Biochemist: A nanobody must grip a PAAR motif-containing protein from Hyphomicrobiales at a site made largely of loops, rich in proline and glycine. How does it satisfy both greasy patches and exposed backbone?

The target sequence is: MHGIARRPVDIAGGNQLSGQQHFVFSEGFEVVVLGDLVQAHGFPPHSPPPPMVHGSPFVFINAIPVCREGHQASCGHATSGSPLVFLET

The starting nanobody is: QVQLQESGGGLVQAGGSLRLSCAASGSISNILSMGWYRQAPGKLRELVAAIYRGGGTDYADSVKGRFTISRDNAKNTVYLQMNSLKAEDTAVYYCNALKRKYYKAEHYWGQGTQVTVSS

Structural biologist: The structures and binding effects are all computed, so however plausible, none is a measurement. Numbering runs sequentially along each chain, without antibody conventions. Mutations are always in the nanobody, and the best design so far serves as the parent sequence.

Biochemist: What is the impact of proline in place of Leu32 and phenylalanine in place of Tyr103?

Structural biologist: Predicted binding strength falls sharply, and no reliable pose emerges. In the parent, CDR1's Leu32 rests on target Leu34, while CDR3's Tyr103 pairs backbones with target Gly55. Phenylalanine could keep that pairing, so proline is my suspect.

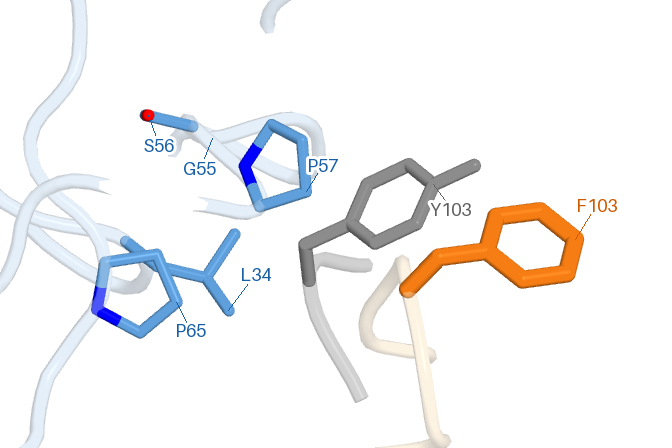
Phenylalanine (orange) in place of Tyr103 (gray), overlaid on the parent's pose near target Gly55, Pro57 and Pro65 (blue). The close-ups each come from a single predicted structure, whose polar contacts are dashed; the text goes by what most predictions agree on, which may be fewer bonds.

Biochemist: Is threonine in place of Tyr52, with asparagine in place of Asp58, better, worse or the same?

Structural biologist: Far worse, by prediction, with no dependable pose. In CDR2, Tyr52 lies against target Gln20, while Asp58 only grazes target Ser18 and Gly19. Threonine may be too short to replace the ring.

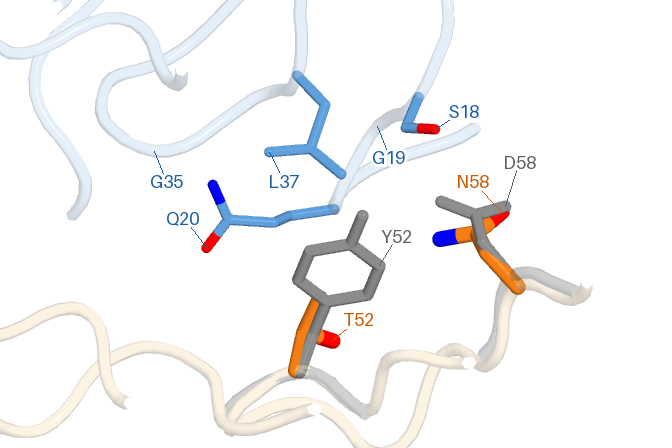
Thr52 and Asn58, overlaid on the parent's pose near target Ser18, Gly19 and Gln20.

Biochemist: Before I order glutamine in place of Leu32 and alanine in place of Arg100, do they hurt?

Structural biologist: Yes, modelled binding suffers badly. Gln32 trades packing on target Leu34 for a hydrogen bond to target Gln20. CDR3's Arg100 contacts target Leu34, Pro65 and the Ala63 backbone, whereas alanine merely brushes Leu34. Uncovering that greasy patch probably costs.

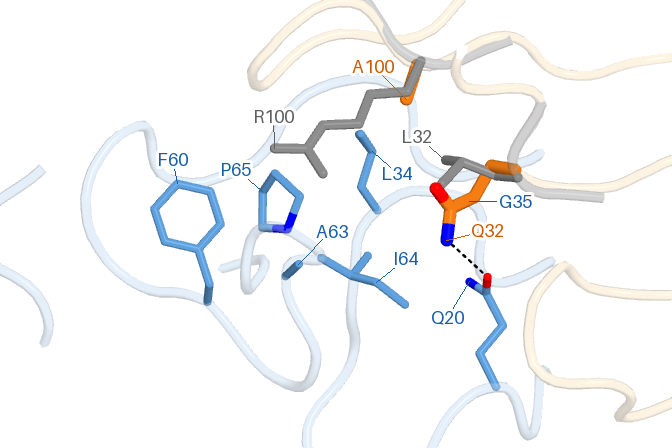
Gln32 and Ala100 with target Gln20, Leu34, Ala63 and Pro65.

Biochemist: Describe binding with proline in place of Leu98 and lysine in place of Ala105.

Structural biologist: It is expected to be much weaker, and the pose is uncertain. In CDR3, Leu98 covers target Gly35 and Pro51, while Ala105 nestles against target Leu34 and pairs backbones with Val53. Proline could distort the loop, or lysine crowd it.

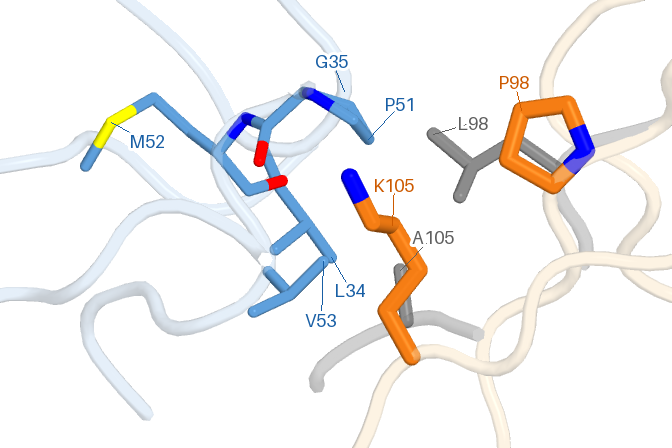
Pro98 and Lys105, overlaid on the parent's pose near target Leu34, Pro51 and Val53.

Biochemist: Good or bad: phenylalanine in place of Leu32 and threonine in place of Asp58?

Structural biologist: Very bad, in the prediction, with no convincing pose. Asp58 has little contact to lose, so perhaps a rigid ring fits target Leu34 less well than leucine does.

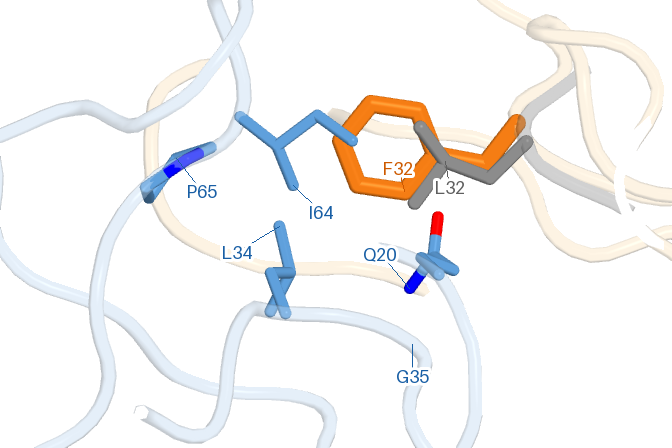
Phe32 with target Gln20, Leu34 and Ile64.

Biochemist: Is glycine in place of Arg100, with tyrosine in place of Lys104, an upgrade?

Structural biologist: More of a predicted sidegrade, so the parent stays. Gly100 loses arginine's contacts, CDR3's Tyr104 leans on target His54 as lysine does, and neighbouring Tyr102 gains a bond to the target's Pro57 backbone. Arg100 looks dispensable, though compensation is possible.

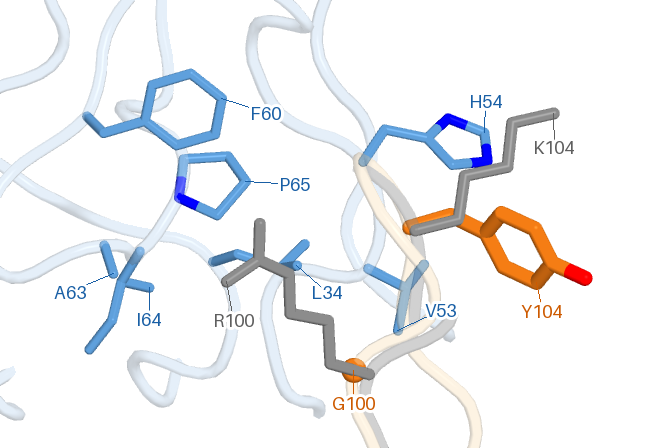
Gly100 and Tyr104 with target Leu34, His54, Ala63 and Pro65.

Biochemist: What is the impact of arginine in place of Gly56 and glutamine in place of Arg100?

Structural biologist: Predicted binding strength increases, and both mutations enter the parent sequence. Where CDR2's Gly56 makes no lasting contact, arginine hydrogen-bonds to the target's Gly19 backbone and His22, also lying against that histidine. Gln100 keeps target Leu34, and Leu32 now reaches target Ile64. Arginine's reach plausibly helps, but its effect isn't isolated.

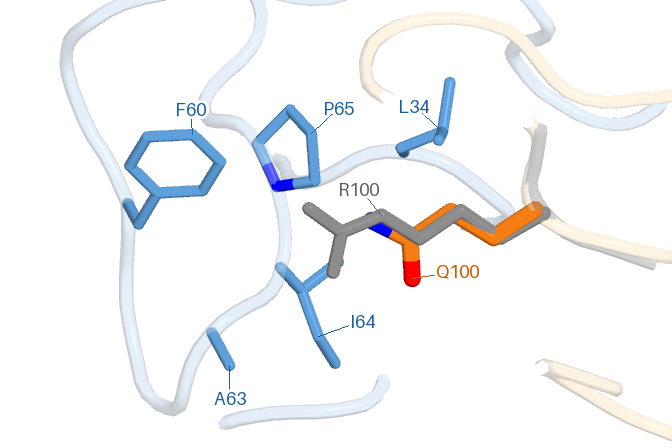
Gln100 with target Leu34, Ala63 and Pro65.

Biochemist: Better, worse or the same with asparagine in place of both Asp58 and Tyr103?

Structural biologist: About the same, as computed, so neither is kept. Asn58 loses the hydrogen bond Asp58 now makes to target Ser18. Asn103 retains the backbone pairing with target Gly55, adds another bond there and still touches target Pro57 and Pro65. The ring seems optional.

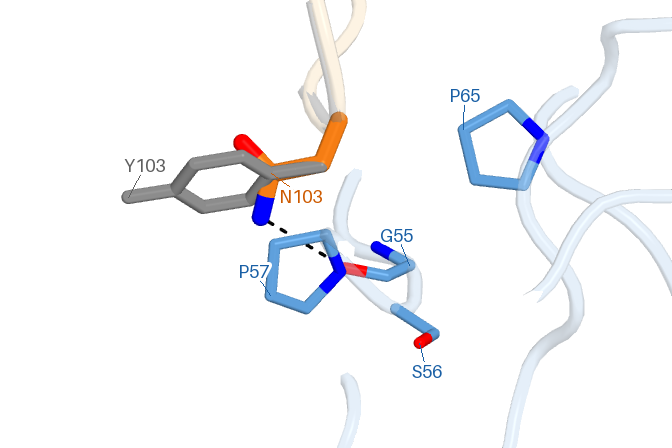
Asn103 with target Gly55, Pro57 and Pro65.

Biochemist: Would threonine in place of Leu32 and serine in place of Arg56 hurt?

Structural biologist: Yes, predicted binding suffers greatly. Thr32 leaves target Leu34 and Ile64, and Ser56 loses the bonds to target Gly19 and His22. Both look too short for those jobs.

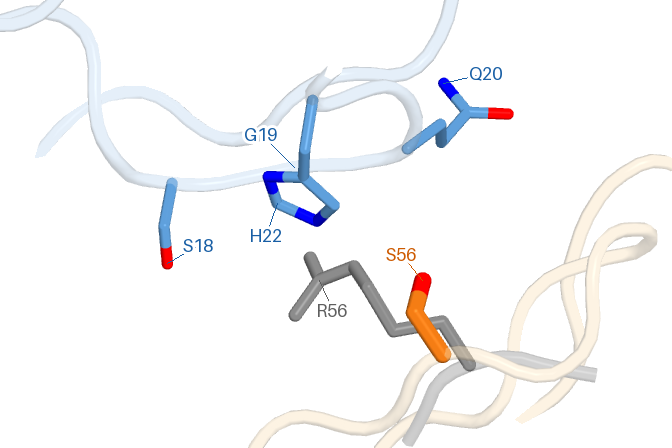
Ser56 with target Gly19, Gln20 and His22.

Biochemist: How does it bind with glycine in place of Tyr52 and isoleucine in place of Tyr102?

Structural biologist: Far more weakly in the model, without a trustworthy pose. Tyr102 only skims target Leu34 and Pro65 in this parent, so stripping Tyr52's ring from target Gln20 seems the likelier cause.

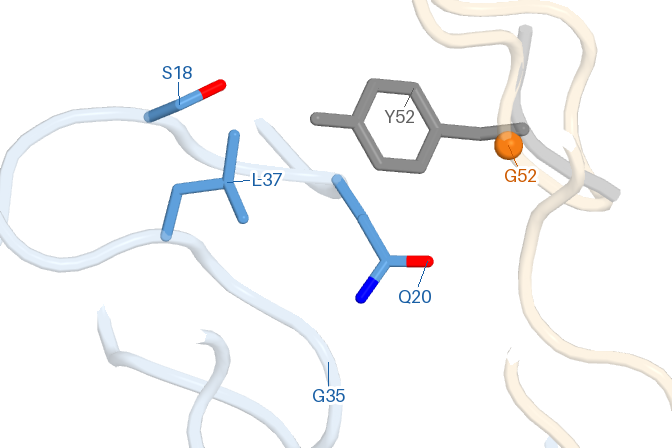
Gly52 with target Ser18, Gln20 and Leu37.

Biochemist: Good or bad: valine in place of Leu98 and arginine in place of Lys104?

Structural biologist: Good, by prediction, and both join the parent sequence. Val98 keeps target Pro51 but releases Gly35, and Arg104 stays on target His54. Framework Leu44 and Leu47 regain target Phe43 and Pro49, respectively. The smaller valine may let the nanobody settle closer, though either mutation could be responsible.

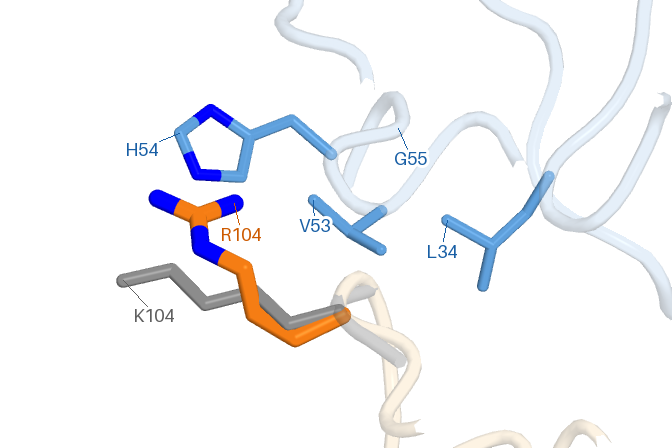
Arg104 with target Val53, His54 and Gly55.

Biochemist: Is threonine in place of Leu32, with leucine in place of Tyr102, an upgrade?

Structural biologist: No, a steep predicted downgrade, with the pose unresolved. Threonine offers target Leu34 and Ile64 less greasy surface, and leucine lacks the hydroxyl that presumably makes Tyr102's current bond to the target's Pro57 backbone.

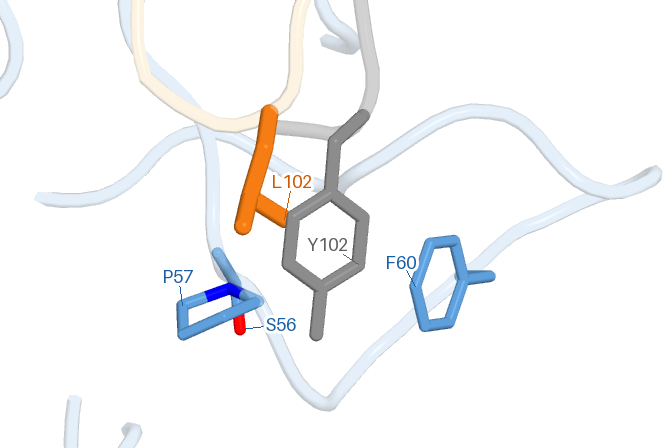
Leu102, overlaid on the parent's pose near target Ser56, Pro57 and Phe60.

Biochemist: What is the impact of phenylalanine in place of Leu32 and leucine in place of Arg53?

Structural biologist: Computed binding strength drops steeply. Phe32 keeps target Leu34 and Ile64 and adds Gln20 and Gly35, but position 53 in CDR2 loses Ile64, and framework Leu47 loses target Pro49. The ring may shift the fit; touching more need not help.

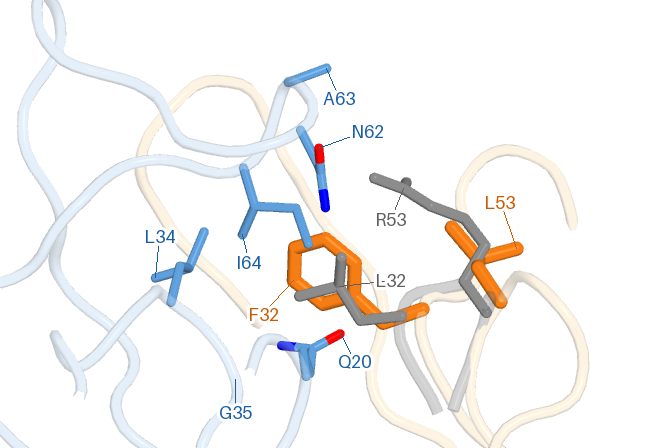
Phe32 and Leu53 with target Gln20, Leu34, Gly35 and Ile64.

Biochemist: Better, worse or the same with phenylalanine in place of both Gln100 and Ala105?

Structural biologist: Much worse, as modelled, with no credible pose. Phenylalanine's side chain cannot mimic Gln100's present bond to the target's Ala63 backbone, and a ring at 105 could pry apart the pairing with target Val53.

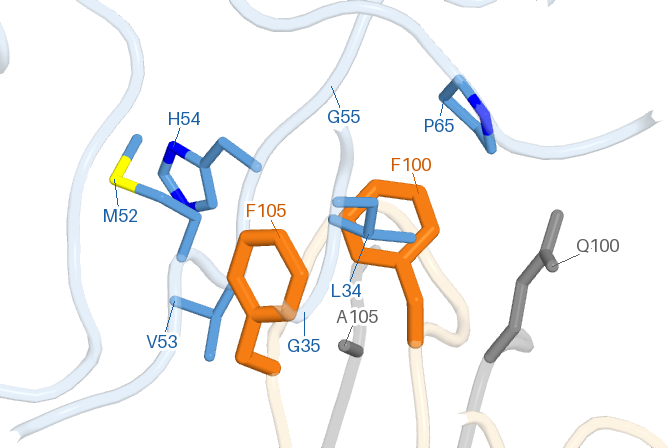
Phe100 and Phe105, overlaid on the parent's pose near target Leu34, Val53 and Pro65.

Biochemist: Before I order leucine in place of Tyr52 and phenylalanine in place of Ala105, do they hurt?

Structural biologist: Yes, binding is expected to suffer severely, and the pose is undetermined. Tyr52 now hydrogen-bonds to target Ser18 besides covering Gln20, and leucine has no hydroxyl. Crowding against target Leu34 and Val53 may contribute.

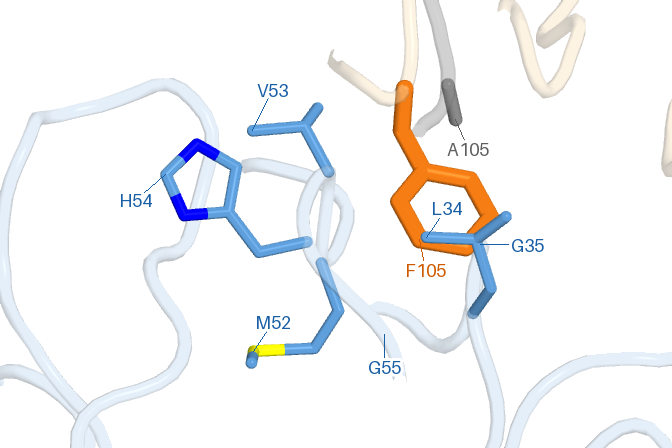
Phe105, overlaid on the parent's pose near target Leu34 and Val53.

Biochemist: Describe binding with histidine in place of Leu32 and lysine in place of Arg104.

Structural biologist: Predicted binding is far weaker, with no settled pose. Lysine sits against target His54 in earlier parents, so I suspect the polar histidine beside target Leu34 and Ile64.

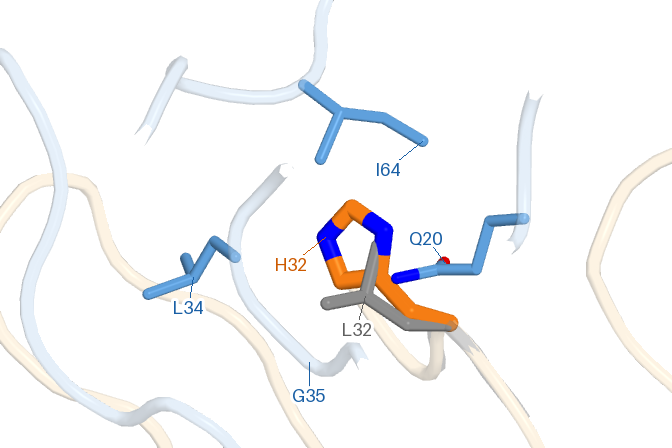
His32, overlaid on the parent's pose near target Leu34 and Ile64.

Biochemist: Good or bad: tyrosine in place of Leu32 and isoleucine in place of Tyr52?

Structural biologist: Very bad, by prediction, and no clear pose emerges. Tyrosine may be too bulky for target Leu34 and Ile64, while isoleucine cannot hydrogen-bond to target Ser18.

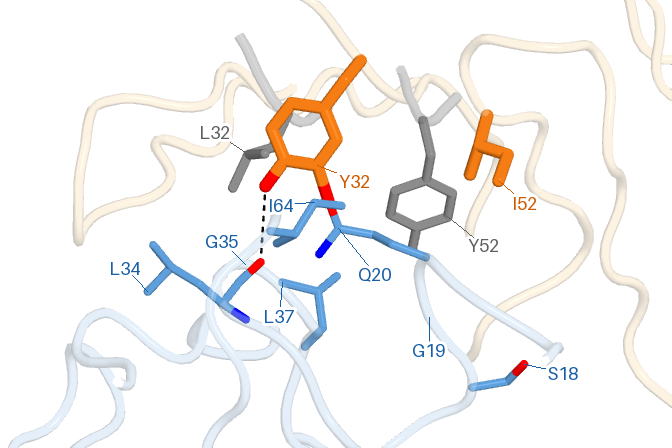
Tyr32 and Ile52 with target Ser18, Gln20, Leu34 and Ile64.

Biochemist: Which design comes out best?

Structural biologist: The one carrying Arg56, Val98, Gln100 and Arg104. It is predicted to bind far better than the start, with a confidently modelled interface.

Its sequence is: QVQLQESGGGLVQAGGSLRLSCAASGSISNILSMGWYRQAPGKLRELVAAIYRGGRTDYADSVKGRFTISRDNAKNTVYLQMNSLKAEDTAVYYCNAVKQKYYRAEHYWGQGTQVTVSS

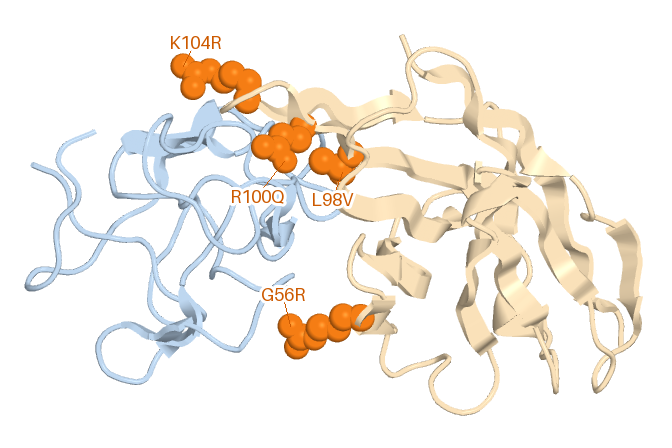
The final complex, target pale blue and nanobody pale orange, with changed side chains as orange spheres.

Biochemist: So what does this target want?

Structural biologist: Since mutations come in pairs, individual preferences are inferences. The predictions favor leucine at 32 against target Leu34 and Ile64, tyrosine at 52 by target Ser18 and Gln20, and little alanine at 105. The backbones of 103 and 105 pair with target Gly55 and Val53, while framework Tyr37, Leu44, Arg45, Leu47 and Trp109 cover target Phe43, Pro48 and Pro49.

They also favor long, polar arginine at 56, despite its nearness to target Arg7, along with compact valine at 98, glutamine at 100 and arginine at 104. Positions 100, 103 and 104 appear to allow some variety. Avoid polar residues, rings or proline at 32, losing the tyrosine at 52, and bulk at 105.